The target, a bacterial Tsi6 domain-containing protein, poses a problem of mixed chemistry. Its site puts methionines, leucine and aromatic rings beside aspartates and other polar groups, so a binder must cover greasy surface without stranding groups that need water or a hydrogen-bond partner.

Target: MYIRLSARRTKAYYQEIMAQAMAETDQLRRMSPDVAMYEVIYAQLMDLKEQVIDRGMVIPRSVLYKRYSLGTIAVKNFDEEHDPYAQKLCDCYGGAIDYHKMP

Starting minibinder, 85 residues: GEDELKKEAEALKAEKKALRKEAEAAGMSPEVEEKFEQLVFHINHVFRLHRFLKKQDYSPEARAGIQQDMQAAIEEIKKLLKELQ

In silico complex, binder last:
């Protein structure tokens, strides 16, 4: 069961949230191929995973804001307060800055 | 149209909430919990699609496809709710 990253702030859980967000986005883009936004989200999740998790890059806040829009997408297009999918997107985005510090 | 589909999803969400309350009182198995997670997924999918249709310009073909996707999600919600009764 999904809980917010703030409740379990570890590298392993960040990786799990990223995997879940990518899998759900992959399902959603297949279910709704006319929604270009899901393709945008999927591409950004893949790039973020590659940089943060796979390569271990420490991403400055200014670079995160410029290169990725996952947080804005989630807040503007989804119900972050009640939608676990939107919450996962926010966690992937917001957690990227501090991933290297997580146990 | 998409507004009517959203209203239908809202009614189904209310039905899900009532069933969840009953299931919690009776004790929820992992299988039942999974079905409620699937309900949340499909309900939110309908709401997200409705928001996309309201905020973005789509071709008539894409708009029809997205409305069809909303209907398909609603059918899945109905199937899951029936399984939980």
């Amino acid at each position: 069961m999904y809980i917010r990253l703030s409740a379990r702030r570890t590298k392993a859980y960040y990786q799990e949230i990223m995997a879940q967000a990518m899998a759900e986005t992959d399902q959603l883009r297949r279910m709704s191929p006319d929604v270009a936004m899901y393709e945008v989200i999927y591409a950004q999740l893949m790039d973020l995973k590659e940089q943060v998790i796979d390569r271990g890059m420490v991403i400055p806040r200014s670079v995160l804001y410029k290169r990725y829009s996952l947080g804005t997408i989630a807040v503007k297009n989804f119900d972050e307060e009640h939608d676990p999918y939107a919450q996962k997107l926010c966690d992937c985005y917001g957690g990227a800055i501090d991933y290297h510090k997580m146990p | 149209g998409e507004d009517e589909l959203k209203k239908e999803a809202e009614a189904l969400k209310a039905e899900k909430k009532a069933l969840r309350k009953e299931a919690e009182a009776a004790g929820m198995s992992p299988e039942v919990e999974e079905k409620f997670e699937q309900l949340v997924f499909h309900i939110n999918h309908v709401f997200r699609l409705h928001r996309f249709l309201k905020k973005q310009d789509y071709s008539p073909e894409a708009r029809a496809g997205i409305q069809q996707d909303m209907q398909a999600a609603i059918e899945e919600i109905k199937k899951l709710l029936k399984e939980l009764q």

Nothing here has been assayed; the structures and the effects on binding are all computed.

## D69R

Binder D69, on helix 3, hydrogen-bonds to and rests against target S32, close to the like-charged target D34. When you put D69R into the binder, predicted affinity falls sharply. The arginine reaches the backbone of target M31 and touches P33, but forms no salt bridge with D34. Reversing the charge apparently sacrifices a local fit without gaining an ion pair.

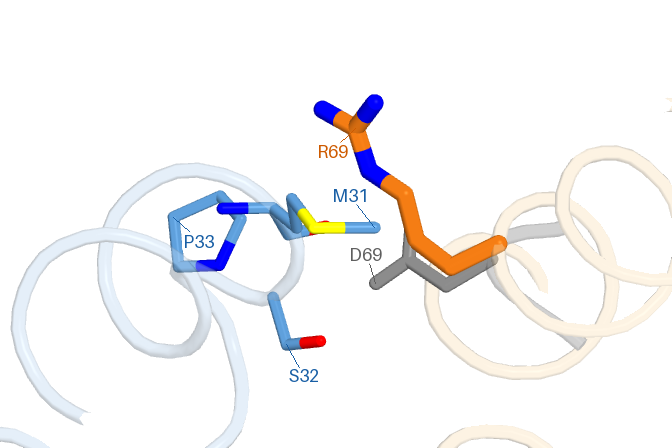
D69R beside target M31, S32 and P33, with the old side chain gray, the new one orange and target residues blue. These views use one predicted model apiece and draw its polar contacts as dashes; the description keeps to bonds found in a majority of the models.

## Y58P

Binder Y58 sits in a loop and only grazes target D34 and V35. Y58P: a much worse binder, by prediction. Proline makes no lasting contact, and binder F52 loses target M37, Y38 and N77. Proline's restricted backbone may reshape the loop and disturb the neighbouring helix.

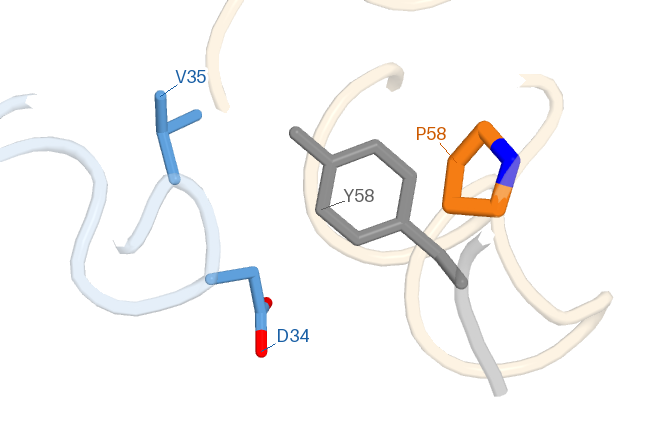
Y58P with target D34 and V35.

## D69M

This change replaces the binder aspartate that bonds to target S32 with an uncharged chain. Put simply, D69M is expected to make the binder stick far less tightly. Methionine lies against target S32, P33 and D34 without a hydrogen bond. A long, greasy side chain probably suits this largely polar loop poorly.

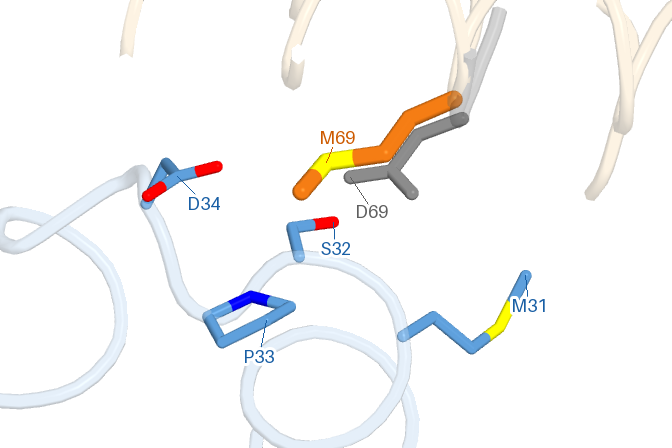
D69M with target M31, S32, P33 and D34.

## D69G

Here the binder side chain facing target S32 is removed altogether. Grafting D69G onto the incumbent, still the starting design, loosens its modelled grip. Glycine has no stable contact with the target, and its flexibility may also weaken helix 3.

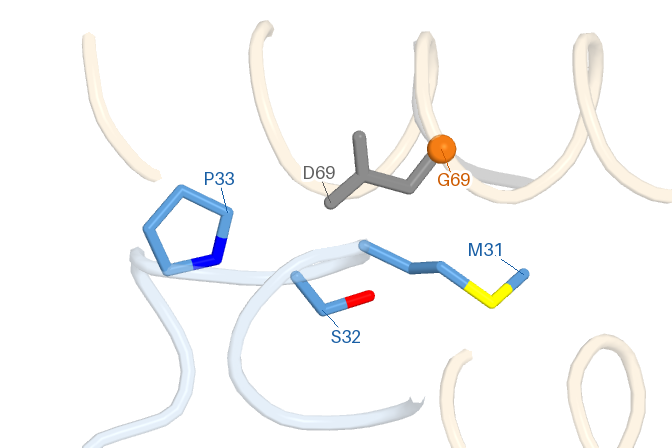
D69G with target M31, S32 and P33.

## D69E

Glutamate lengthens the binder's acidic partner for target S32 by one methylene. Carrying D69E, the binder underperforms the incumbent in predicted binding. E69 still bonds to S32, but binder H45 loses both its own bond there and its contact with target L28, while binder I66 leaves target D34. The extra length seems to unsettle its neighbours.

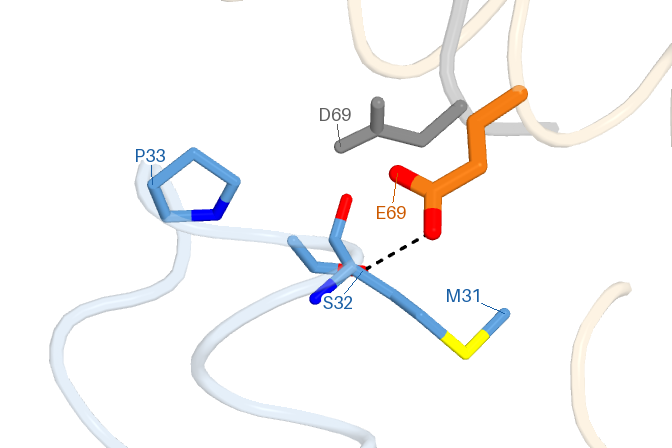
D69E with target M31, S32 and P33.

## F41S

Binder F41, on helix 2, lays its ring across target Q27, L28 and M31. When you put in F41S, computed affinity drops steeply. Serine holds none of those contacts, and binder V40 and N44 lose target P84 and D83, respectively. The ring likely seats this whole stretch of helix.

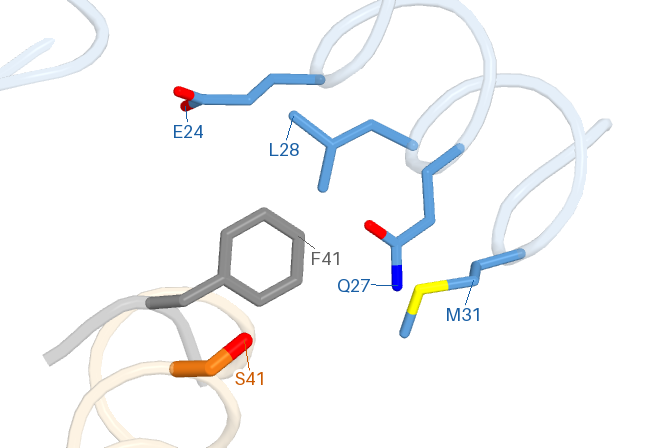
F41S with target E24, Q27, L28 and M31.

## F41L

Leucine offers target Q27, L28 and M31 a smaller hydrophobe than the binder's phenylalanine. F41L: a worse predicted binder. It keeps Q27 and M31 but misses L28, and binder V40 again loses target P84. The penalty is milder than serine's, suggesting that both greasiness and reach matter.

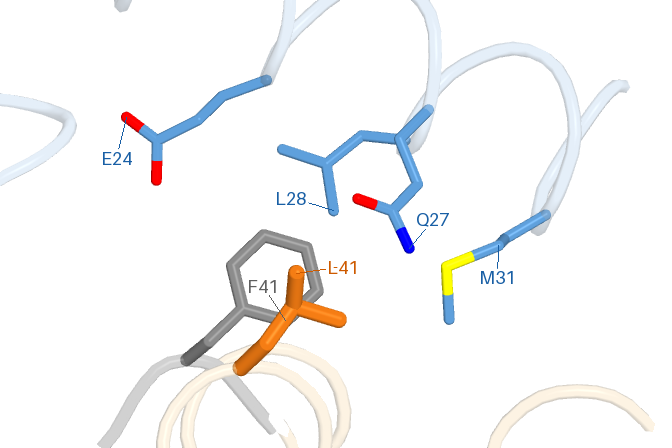
F41L with target E24, Q27, L28 and M31.

## Q56Y

Binder Q56, in the loop after helix 2, just brushes target M37 and N77. Put simply, Q56Y is predicted to make the binder stick more tightly. Tyrosine hydrogen-bonds to N77, perhaps because a rigid ring presents its polar group more steadily than glutamine does. Binder H45 also gains target M31, but it does so in several weaker variants too. Q56Y is carried forward.

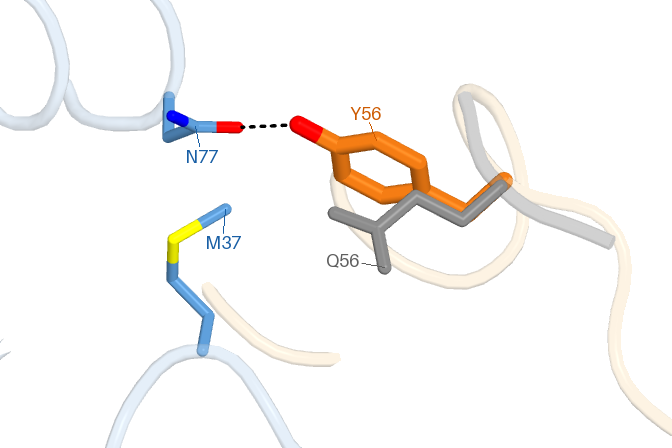
Q56Y with target M37 and N77.

## N44T

Binder N44, on helix 2, rests against target D83. Grafting N44T onto the incumbent leaves its computed grip about the same. Threonine scarcely reaches D83. Elsewhere, binder K55 and Y56 pick up packing against target N77 and M37, respectively, while binder H45 loses target L28. These shifts may cancel out, and N44 stays.

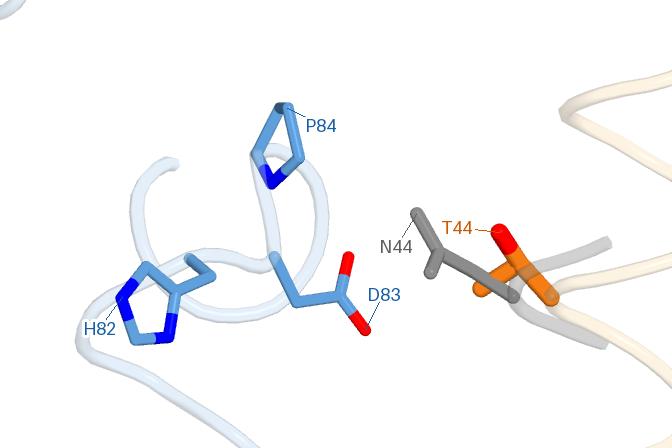
N44T with target H82, D83 and P84.

## H42L

Binder H42, on helix 2, makes only glancing contact with target Q27 and M31. The variant carrying H42L outperforms the incumbent in modelled binding. Leucine merely skims M31, binder F41 loses that methionine, and binder R51 gains a bond to the backbone of target F78. The contacts do not clearly explain the gain, though leucine's preference for helices could help. The incumbent is now Q56Y/H42L.

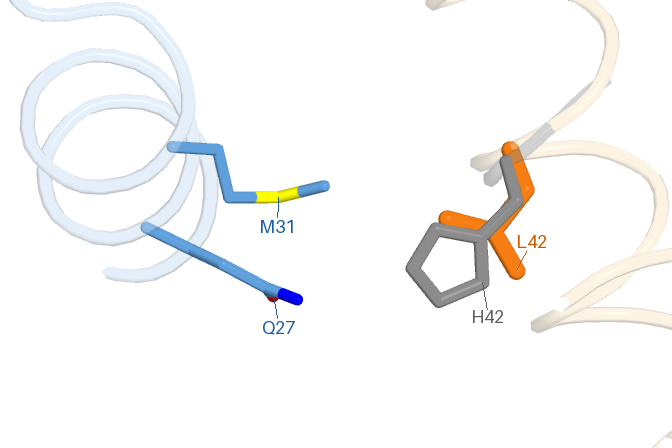
H42L with target Q27 and M31.

## I66F

Binder I66, on helix 3, sits against target D34 and V35. When you put in I66F, predicted affinity falls. The ring touches the same pair, but binder A62 loses D34, and binder D69 is no longer near it. The added bulk may wedge helix 3 away from the target loop, and I66 is retained.

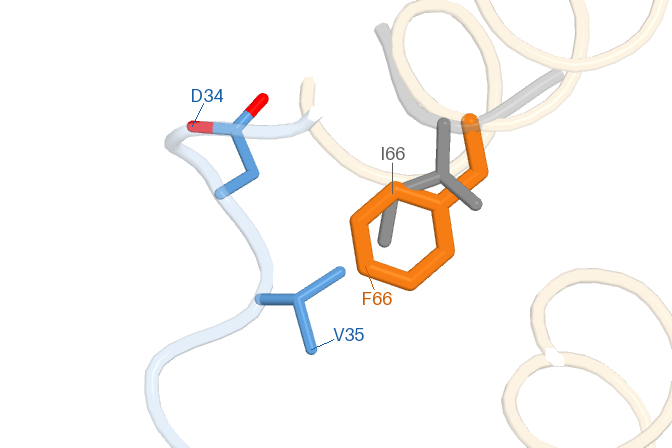
I66F with target D34 and V35.

## R48N

Binder R48, on helix 2, leans on target F78 and Y85 and forms a salt bridge with D83. R48N: a better binder, as computed. Asparagine keeps F78 and hydrogen-bonds to D83, although binder R51 loses its bond to the F78 backbone and its contact with target D79. A compact amide may satisfy the aspartate more cheaply than a long, charged chain that must be ordered and partly dehydrated. R48N joins the incumbent.

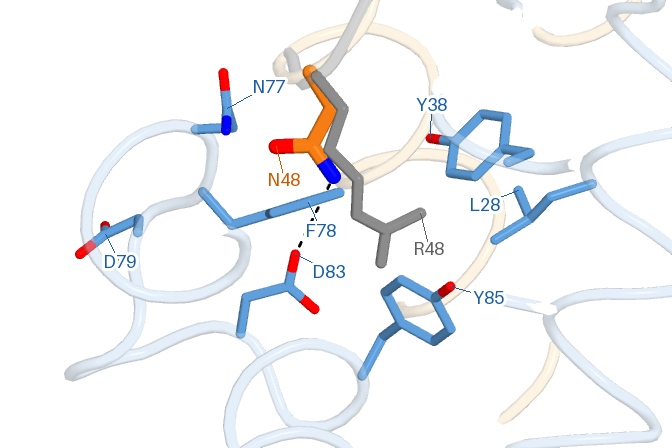
R48N with target residues including F78, D79, D83 and Y85.

## R51Y

In the incumbent, binder R51 on helix 2 hydrogen-bonds to the backbone of target N77. Put simply, R51Y is expected to make the binder stick much less tightly. The variant cannot be placed reliably on the target, so its contacts offer no explanation. Plausibly a stiff ring cannot replace arginine's flexible reach to a backbone carbonyl. R51 stays.

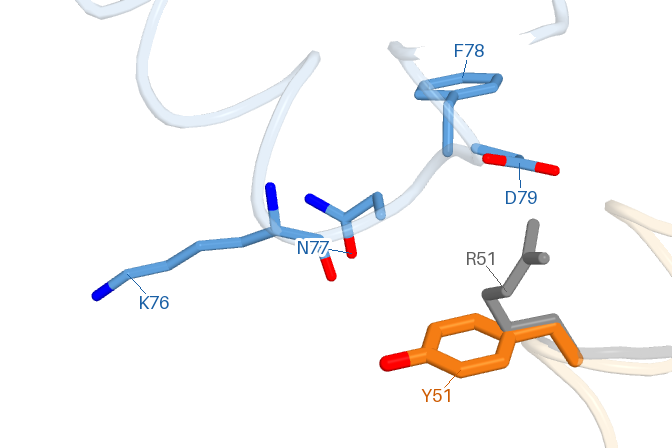
R51Y laid onto the earlier design's pose, with target K76, N77, F78 and D79.

## Y56H

Binder Y56 now touches target M37 as well as bonding to N77. Carrying Y56H, the binder roughly matches the incumbent in predicted binding. Histidine keeps the N77 bond but not the M37 contact, and binder K55 loses its own bond to N77. A ring that can hydrogen-bond seems sufficient in this loop. Tyrosine is kept.

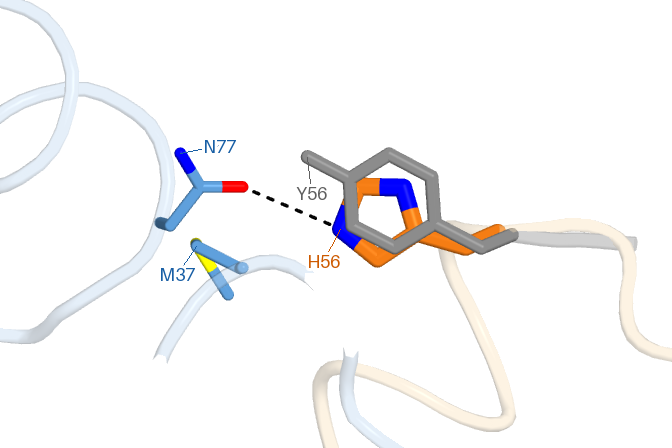
Y56H with target M37 and N77.

## D69E on Q56Y/H42L/R48N

Binder D69 still bonds to target S32 and lies near D34. Grafting D69E onto this incumbent leaves its modelled grip essentially unchanged. Glutamate trades S32 for contact with target M31, and this time binder H45 keeps its contacts. That may be why the earlier penalty disappears, and it suggests that the bond from position 69 to S32 is not indispensable. D69 stays.

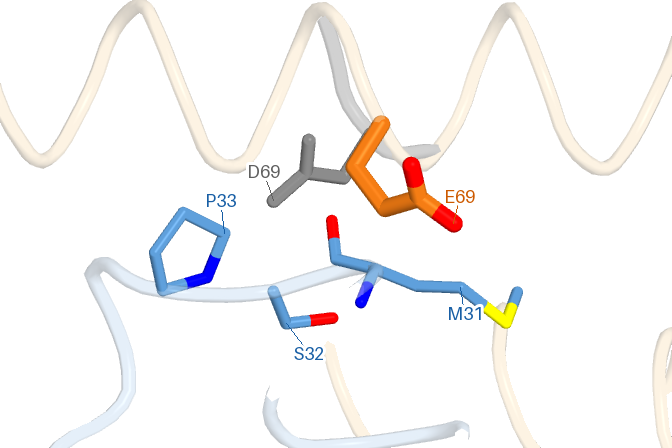
D69E in this background, with target M31, S32 and P33.

## V40I

Binder V40, on helix 2, touches target P84. When you put in V40I, predicted affinity holds. Isoleucine meets the same proline, and its extra carbon apparently finds nothing more to do. V40 remains.

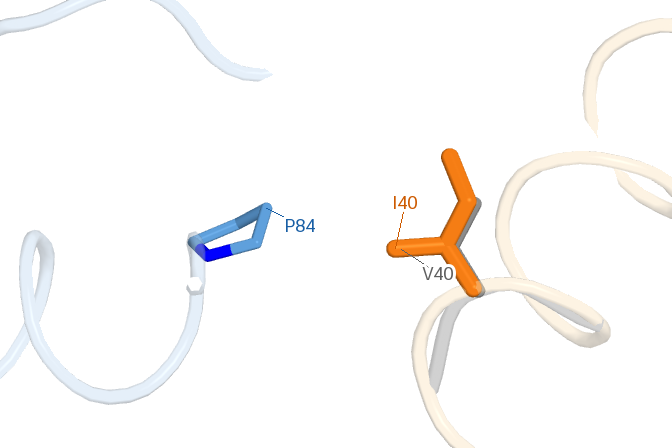
V40I with target P84.

## What this target wants

The best design overall is H42L/R48N/Q56Y, which is predicted to bind far better than the start.

Its sequence: GEDELKKEAEALKAEKKALRKEAEAAGMSPEVEEKFEQLVFLINHVFNLHRFLKKYDYSPEARAGIQQDMQAAIEEIKKLLKELQ

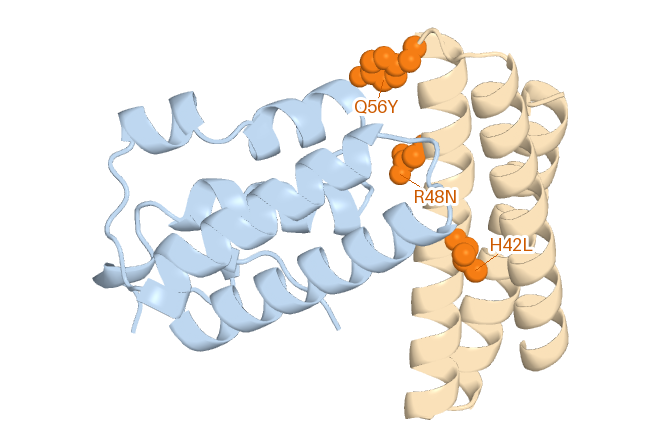
The whole complex, with the target pale blue, the binder pale orange and the H42L/R48N/Q56Y side chains as orange spheres.

The predictions favor an interface carried mainly by binder helix 2. Position 41 prefers phenylalanine over leucine or serine, covering target E24, Q27 and L28. Binder F52 spans target V35, M37, Y38, N77 and F78, while binder H45 meets target L28, M31 and S32. Both look central, though neither is varied here. At the edge, binder position 42 does better with leucine than histidine, and 40 accepts valine or isoleucine.

For the polar contacts, the predictions favor asparagine at binder position 48 facing target D83, arginine at 51 reaching the target backbone, and tyrosine or histidine at 56 bonding to target N77. Binder position 44 tolerates asparagine or threonine. On helix 3, they favor isoleucine at 66 and aspartate at 69, with glutamate acceptable in only one of the two backgrounds tried.

The binder changes they argue against are shrinking F41, putting tyrosine at 51 or phenylalanine at 66, introducing proline at 58, and giving up the acid at 69 merely because another acid lies nearby.